The target is a nuclear transport factor 2 family protein from Zunongwangia.

Target sequence: MSLRGKKLVEEFYRLFSNEPKEATALLHPEVTLDWYSSTGYRKLNKTNLTDLIKEMNVSYESLRLETYKTIKEDQNVVIYFSYYVKTIENPEEELPFGDFMVIWELKENLLYKGSQISQLPH

Starting antibody Fv, with VH and VL each numbered sequentially: VH: QVQLVQSGAEVKKPGASVKVSCKASGYISQSGSMHWVRQAPGQGLEWMGRIYMFLPFKKYAPRLQDRVTMTRDTSTSTVYMELSSLRSEDTAVYYCARQSFATPAYWGQGTTVTVSS VL: DVVMTQSPLSLPVTLGQPASISCKSSQSYVSKKGYTSLNWFQQRPGQSPRRLIYEVSKRDSGVPDRFSGSGSGTDFTLKISRVEAEDVGVYYCMQRVGTISTFGQGTRLEIK

Predicted starting complex, target first:
């Protein structure tokens, strides 16, 4: 059963939180992500993005996604969400980690080109 | 490519305090955690603690927790380590290091702190 | 308190020959997600430390494949298959147990 459109992108971010290998399987081999954050601009390829997904899962006790909205037009999907974390140092307290808005161009039912804006705490 | 630039060398008297800065530039990981590690002359590495850039948590090495304070300034991507009640054995090179995969990965150039009468 | 014990503390090696450094921890640790945070660092003369290996056996980017890490439980090893002149320096293991990190005392590698 292949995922398409909104469900493909939503599934990627659902897997991102807990299943890094399965999340990376939804990335096109030539994926790129242009990321504008409060700490600067960065362009990620499949290798960098795979490492980021794993890094996030290793670095925190838990990582929870809260999706607010997903919109689709043609091969483009926009997702708006927040991440929440529990740290290894204080696993009983969940804190906001950041707010994200991402536009994904899909190709061959895979995430192909992304443009991401994020705001980290403070 | 992460770059960490630390403040310059310091000479202090016993009983004083020192505050070392570490500015991160370029890409900053979502984990945003920084470690401090020191090395006395001719000696090995001693982990001092870690601080998150974007979360309000930190952890100090138990041997130093009564004398060390780590702070951050998110607007300048800078972390600080302050060591109080300095003794001659605190003479060392102090390194900051950015975390990757839960341990120090990218290191600053080091800051020499000399404690002498 | 976690204690990390390295052996040997001094390791003279002939160029092109293998080298092996042992690290023993006083405490076994595996995170809730199954990670063992055992790491190896290299400090060349006059330079800042550089991480070589993380999670027991994973090489950092740009680290030559002549470096390999192995081990489990409390016993870990760094191997250099063929020592080159640029490998001179001090090697440290480090373990993170919970929220605390501890370095070994270091192994000085020198060319005979």
């Amino acid at each position: 059963m292949s995922l398409r459109g909104k469900k493909l992108v939503e599934e990627f971010y659902r897997l991102f939180s807990n299943e890094p290998k399965e999340a990376t399987a939804l990335l096109h081999p030539e994926v790129t992500l242009d990321w504008y954050s409060s700490t600067g601009y960065r362009k990620l390829n499949k290798t960098n993005l795979t490492d980021l997904i794993k890094e996030m899962n290793v670095s925190y006790e838990s990582l929870r996604l809260e999706t607010y909205k997903t919109i689709k037009e043609d091969q483009n999907v926009v997702i708006y969400f927040s991440y929440y974390v529990k740290t290894i140092e204080n696993p009983e307290e969940e804190l906001p980690f950041g707010d994200f808005m991402v536009i994904w161009e899909l190709k061959e039912n895979l995430l192909y080109k992304g443009s991401q804006i994020s705001q980290l705490p403070h | 490519q992460v770059q960490l630039v630390q403040s310059g060398a310091e000479v202090k008297k016993p009983g004083a305090s020192v505050k070392v800065s570490c500015k991160a530039s370029g890409y900053i990981s979502q984990s945003g955690s920084m470690h401090w590690v020191r090395q006395a002359p001719g000696q090995g590495l001693e982990w001092m603690g870690r601080i998150y850039m974007f979360l309000p948590f930190k952890k100090y090495a138990p041997r130093l927790q009564d004398r060390v304070t780590m702070t951050r300034d998110t607007s300048t991507s800078t972390v600080y380590m302050e060591l109080s009640s300095l003794r001659s054995e605190d003479t060392a090179v102090y390194y900051c290091a950015r975390q990757s995969f839960a341990t120090p990965a990218y290191w600053g150039q080091g800051t020499t702190v000399t404690v002498s009468s | 308190d976690v204690v990390m014990t390295q052996s040997p503390l001094s390791l003279p090696v002939t160029l092109g020959q293998p080298a092996s450094i042992s690290c023993k921890s006083s405490q076994s640790y595996v995170s809730k997600k199954g990670y063992t945070s055992l790491n190896w660092f290299q400090q060349r003369p006059g330079q800042s430390p550089r991480r070589l290996i993380y999670e027991v056996s994973k090489r950092d980017s740009g680290v030559p494949d002549r470096f390999s890490g192995s081990g489990s439980g409390t016993d870990f090893t760094l191997k250099i298959s063929r020592v080159e002149a640029e490998d001179v320096g001090v090697y440290y293991c480090m373990q993170r147990v919970g929220t605390i990190s501890t370095f070994g005392q270091g192994t000085r590698l020198e060319i005979k």

All structures and binding effects here are computed rather than measured, and may be mistaken.

## VH K59H

VH K59, in CDR-H2, has no consistent contact with the target. Does histidine here make a difference?

Prediction: The substitution is expected to reduce affinity. The mutant cannot be placed reliably on the target, and contacts do not explain why.

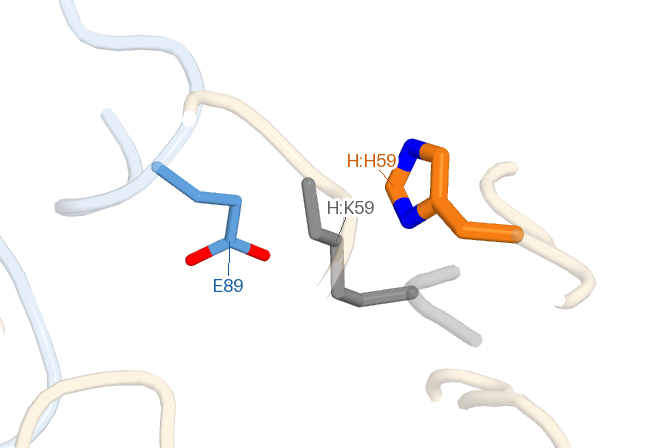
VH K59H, with the old side chain in gray, the new one in orange and target E89 in blue. These views use one predicted model apiece and draw its polar contacts as dashes; some don't hold up in repeat predictions, and the text doesn't count them.

## VH L55G

VH L55, also in CDR-H2, rests against target Y60, V85 and L95. What happens when glycine replaces it?

Prediction: The modelled interaction gets much weaker, with no dependable binding arrangement. Glycine probably leaves this hydrophobic patch uncovered and may loosen the loop.

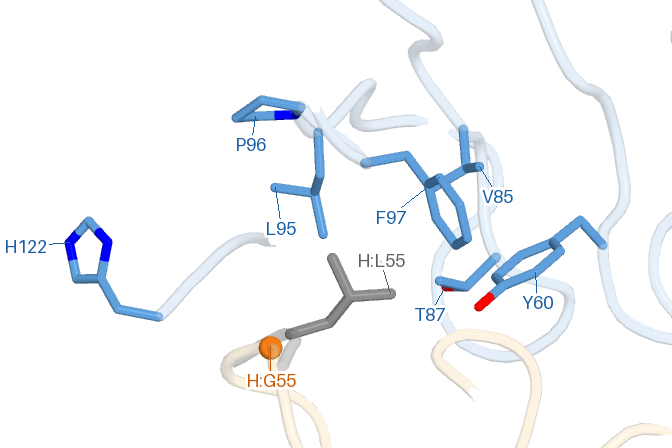
VH L55G near target Y60, V85, L95 and F97.

## VH F54M

Next door, VH F54 touches target T39 and L120. Can methionine do the same job?

Prediction: The swap is predicted to be highly damaging, and the docking becomes uncertain. A flexible hydrophobic chain seems a poor substitute for the flat, rigid ring.

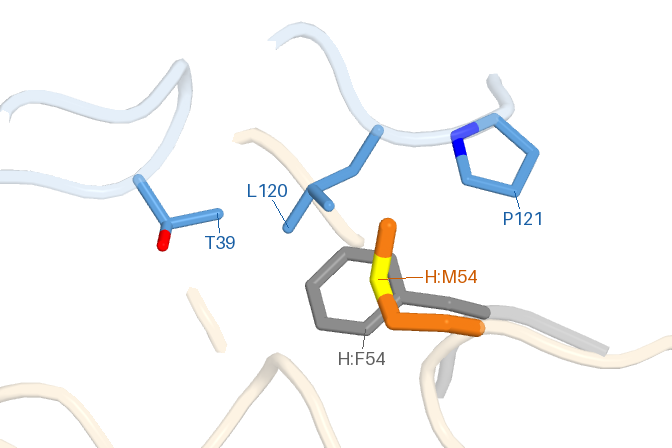
VH F54M beside target T39, L120 and P121.

## VH S100F and F101R

In CDR-H3, VH S100 grazes target E55, while VH F101 lies against K54 and E55 on a target helix. How do phenylalanine at 100 and arginine at 101 fare?

Prediction: Expected affinity falls sharply, and no clear pose emerges. Arginine may be repelled by target K54, or the relocated ring may crowd the helix; the two effects cannot be separated.

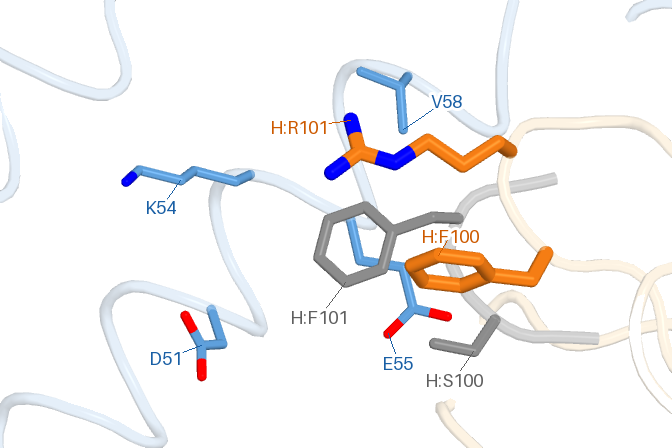
VH S100F and F101R with target D51, K54, E55 and V58.

## VH F101A

What if VH F101 alone changes, trading its ring against target K54 and E55 for alanine's methyl group?

Prediction: The modelled interaction gets far weaker and its geometry is unreliable, suggesting that the helix needs a large side chain against it. The starting design remains the current lead.

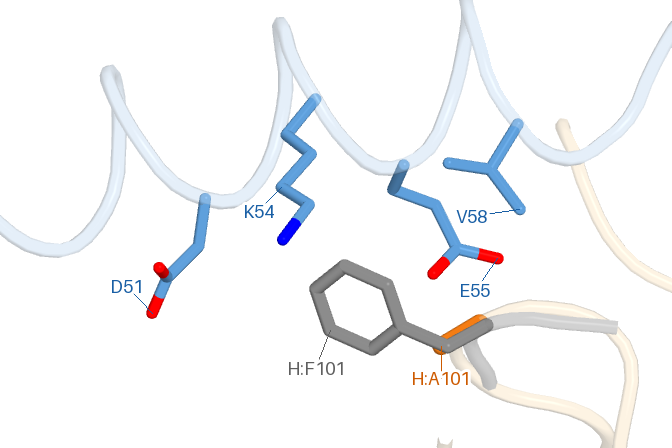
VH F101A, laid onto the earlier design's pose, with target D51, K54, E55 and V58.

## VH S100R and VL T99A

VH S100 only brushes target E55, and VL T99 in CDR-L3 touches target E89. What follows from arginine and alanine, respectively?

Prediction: The pair is predicted to be advantageous and enters the current lead. VH R100 forms salt bridges with target D51 and E55, while VL A99 still touches E89. Charge pairing plausibly outweighs contacts lost at VH S31 and F57, though neither substitution is tested alone.

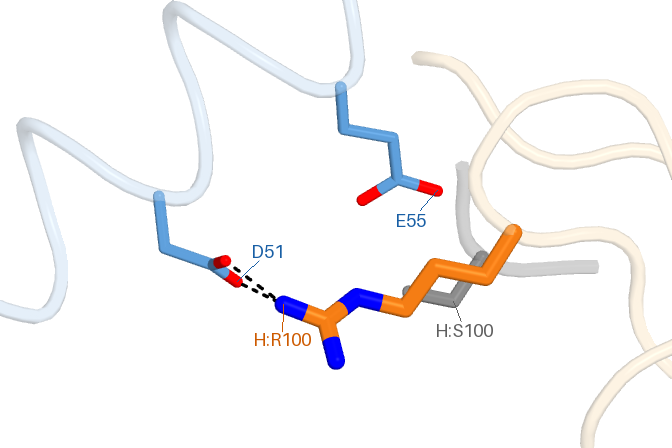
VH S100R with target D51 and E55.

## VH F57H

In the current lead, VH F57 of CDR-H2 sits against target loop residues E89 and N90. Does histidine's smaller, polar ring suit this spot?

Prediction: The modelled interaction gets weaker, so phenylalanine stays. VH H57 touches target N90 and L95, while VH P56 and R100 lose packing. Histidine gains no hydrogen bond here, which may leave its polarity uncompensated.

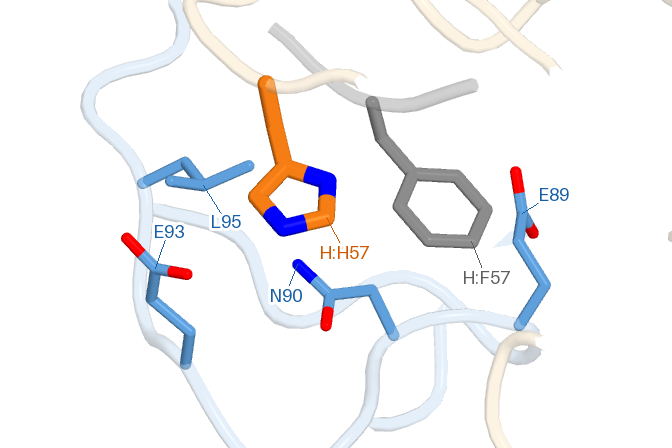
VH F57H among target E89, N90, E93 and L95.

## VL S37L

VL S37, in CDR-L1, makes no lasting target contact. What does the larger leucine bring?

Prediction: It is predicted to be tolerated, without benefit, and is not kept. Leucine just reaches target V58, probably too lightly to matter.

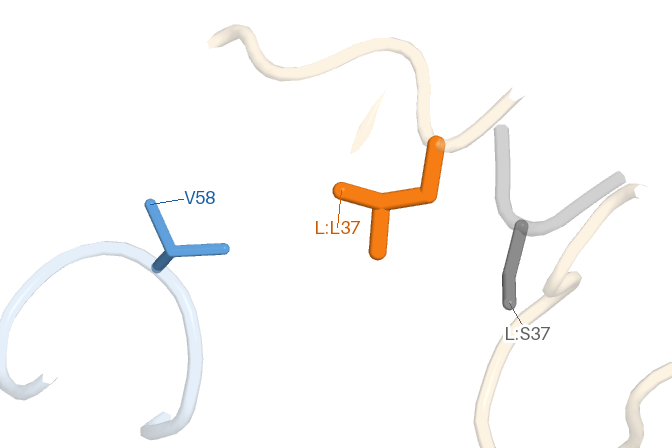
VL S37L near target V58.

## VH R50N

VH R50, in CDR-H2, forms a salt bridge with target E89. How does a short, neutral asparagine compare?

Prediction: The substitution is expected to enhance affinity and joins the current lead. VH N50 hydrogen-bonds to E89, and backbone hydrogen bonds appear from VH I28 to target T39 and from VH S31 to target Y60. The smaller residue may let neighbouring loops settle more favorably.

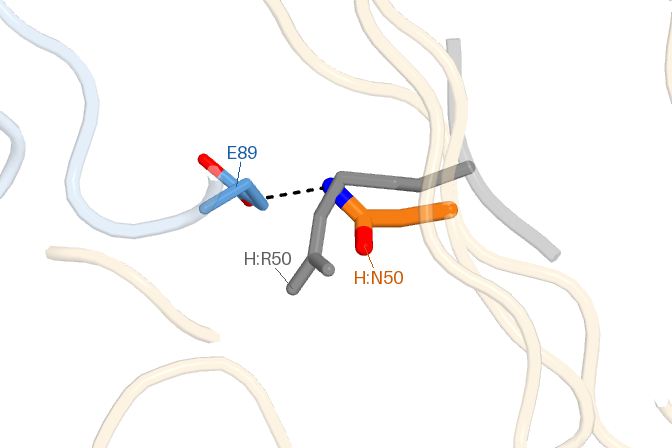
VH R50N beside target E89.

## VH Y27F and VL R96F

VH Y27 in CDR-H1 leans on target R42. VL R96 in CDR-L3 touches target I88 and pairs with the charge of E89. What if both become phenylalanine?

Prediction: Together they are predicted to be damaging, and neither is kept. VH F27 scarcely reaches R42. VL F96 touches I88 and E89, but the salt bridge disappears, as does the hydrogen bond from VH N50. Depriving E89 of polar partners is a likely cost, although VH Y27F may contribute.

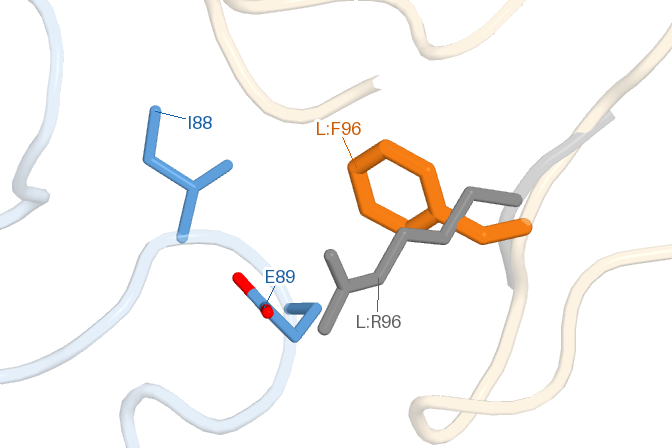
VL R96F with target I88 and E89, the old binder laid onto the new pose.

## VH Y27M and F101Y

VH Y27 contacts target R42, and VH F101 covers target K54, E55 and V58. What do methionine at 27 and tyrosine at 101 change?

Prediction: Expected affinity is about the same, so the current lead stands. Methionine keeps the R42 contact. Tyrosine preserves the helix packing and hydrogen-bonds to target D51, but a backbone bond to E55 is lost, perhaps an even trade.

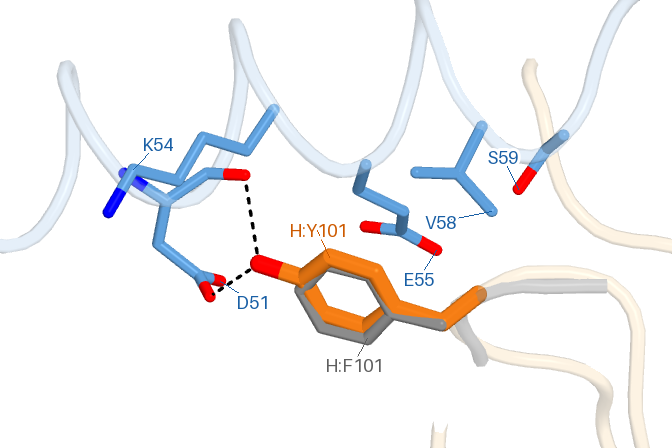
VH F101Y with target D51, K54, E55 and V58.

## VH S31T

VH S31, in CDR-H1, nestles against target Y60 and F97, with a backbone hydrogen bond to Y60. Does threonine's extra methyl matter?

Prediction: The modelled interaction is essentially unchanged, and serine stays. Threonine packs against target M56 instead, while the backbone bond survives, which may explain the tolerance.

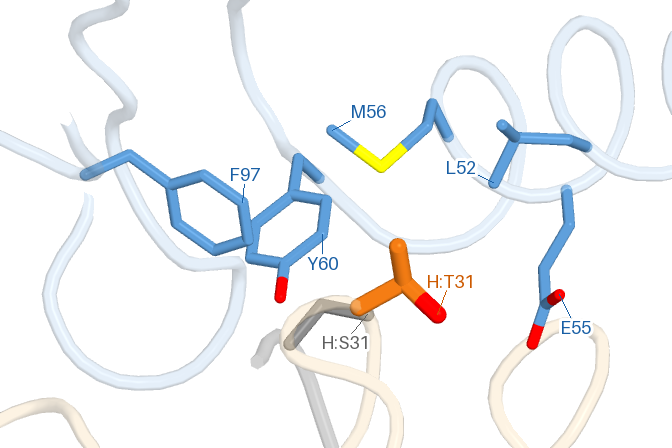
VH S31T near target M56, Y60 and F97.

## VH F57H with N50 present

VH F57 now touches target T87, N90, E93 and L95. How does histidine fare in this setting?

Prediction: This time it is expected to enhance affinity, and the mutant becomes the current lead. VH H57 keeps those contacts and adds hydrogen bonds to T87 and E93. Only VH R50N distinguishes this mutant from the earlier histidine one, so it may position the loop where the polar ring finds partners.

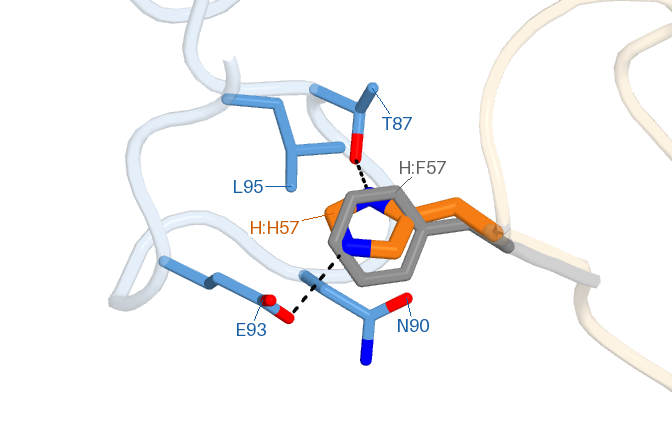
VH F57H among target T87, N90, E93 and L95.

## VH I28L and P56K

VH I28 makes a backbone hydrogen bond to target T39, and VH P56 touches target L95. What comes of leucine at 28 and lysine at 56?

Prediction: The pair is predicted to be tolerated, with no clear gain, and is not adopted. Both contacts persist, and VH K56 adds a salt bridge to target E93. Losing proline's rigidity might offset that bridge.

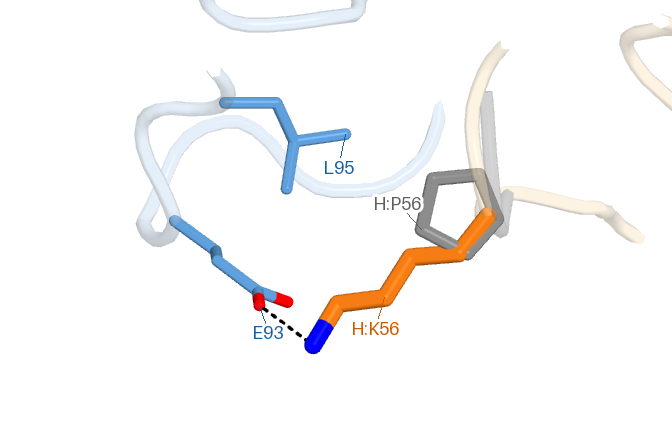
VH P56K beside target E93 and L95.

## What this target wants

The best design carries VH R50N, F57H and S100R with VL T99A, and its modelled interaction is far stronger than the starting design's.

Final sequences: VH: QVQLVQSGAEVKKPGASVKVSCKASGYISQSGSMHWVRQAPGQGLEWMGNIYMFLPHKKYAPRLQDRVTMTRDTSTSTVYMELSSLRSEDTAVYYCARQRFATPAYWGQGTTVTVSS VL: DVVMTQSPLSLPVTLGQPASISCKSSQSYVSKKGYTSLNWFQQRPGQSPRRLIYEVSKRDSGVPDRFSGSGSGTDFTLKISRVEAEDVGVYYCMQRVGAISTFGQGTRLEIK

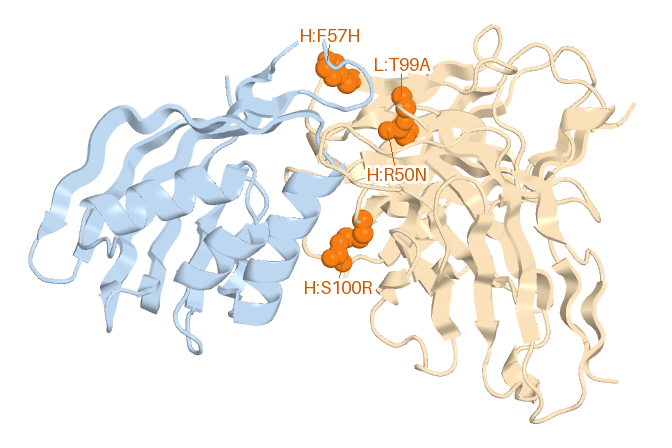
The final complex, with the target pale blue, the binder pale orange and side chains that differ from the start as orange spheres.

The predictions favor substantial hydrophobic side chains in CDR-H2: phenylalanine at VH 54 against target T39 and L120, and leucine at VH 55 against target V85, L95 and F97. At the target helix, they favor an aromatic ring at VH 101 and, judging from a paired substitution, arginine at VH 100 near E55.

Around target E89, they favor polar partners: compact VH N50, VH Y52 and positively charged VL R96. Histidine at VH 57 suits target T87 and E93 when VH 50 is asparagine, but is disfavored when it is arginine.

The modelled results argue against stripping the side chains from VH 55 or 101, methionine at VH 54 and histidine at VH 59, and probably against removing the charge at VL 96. An added hydrogen bond or salt bridge does not by itself ensure higher predicted affinity.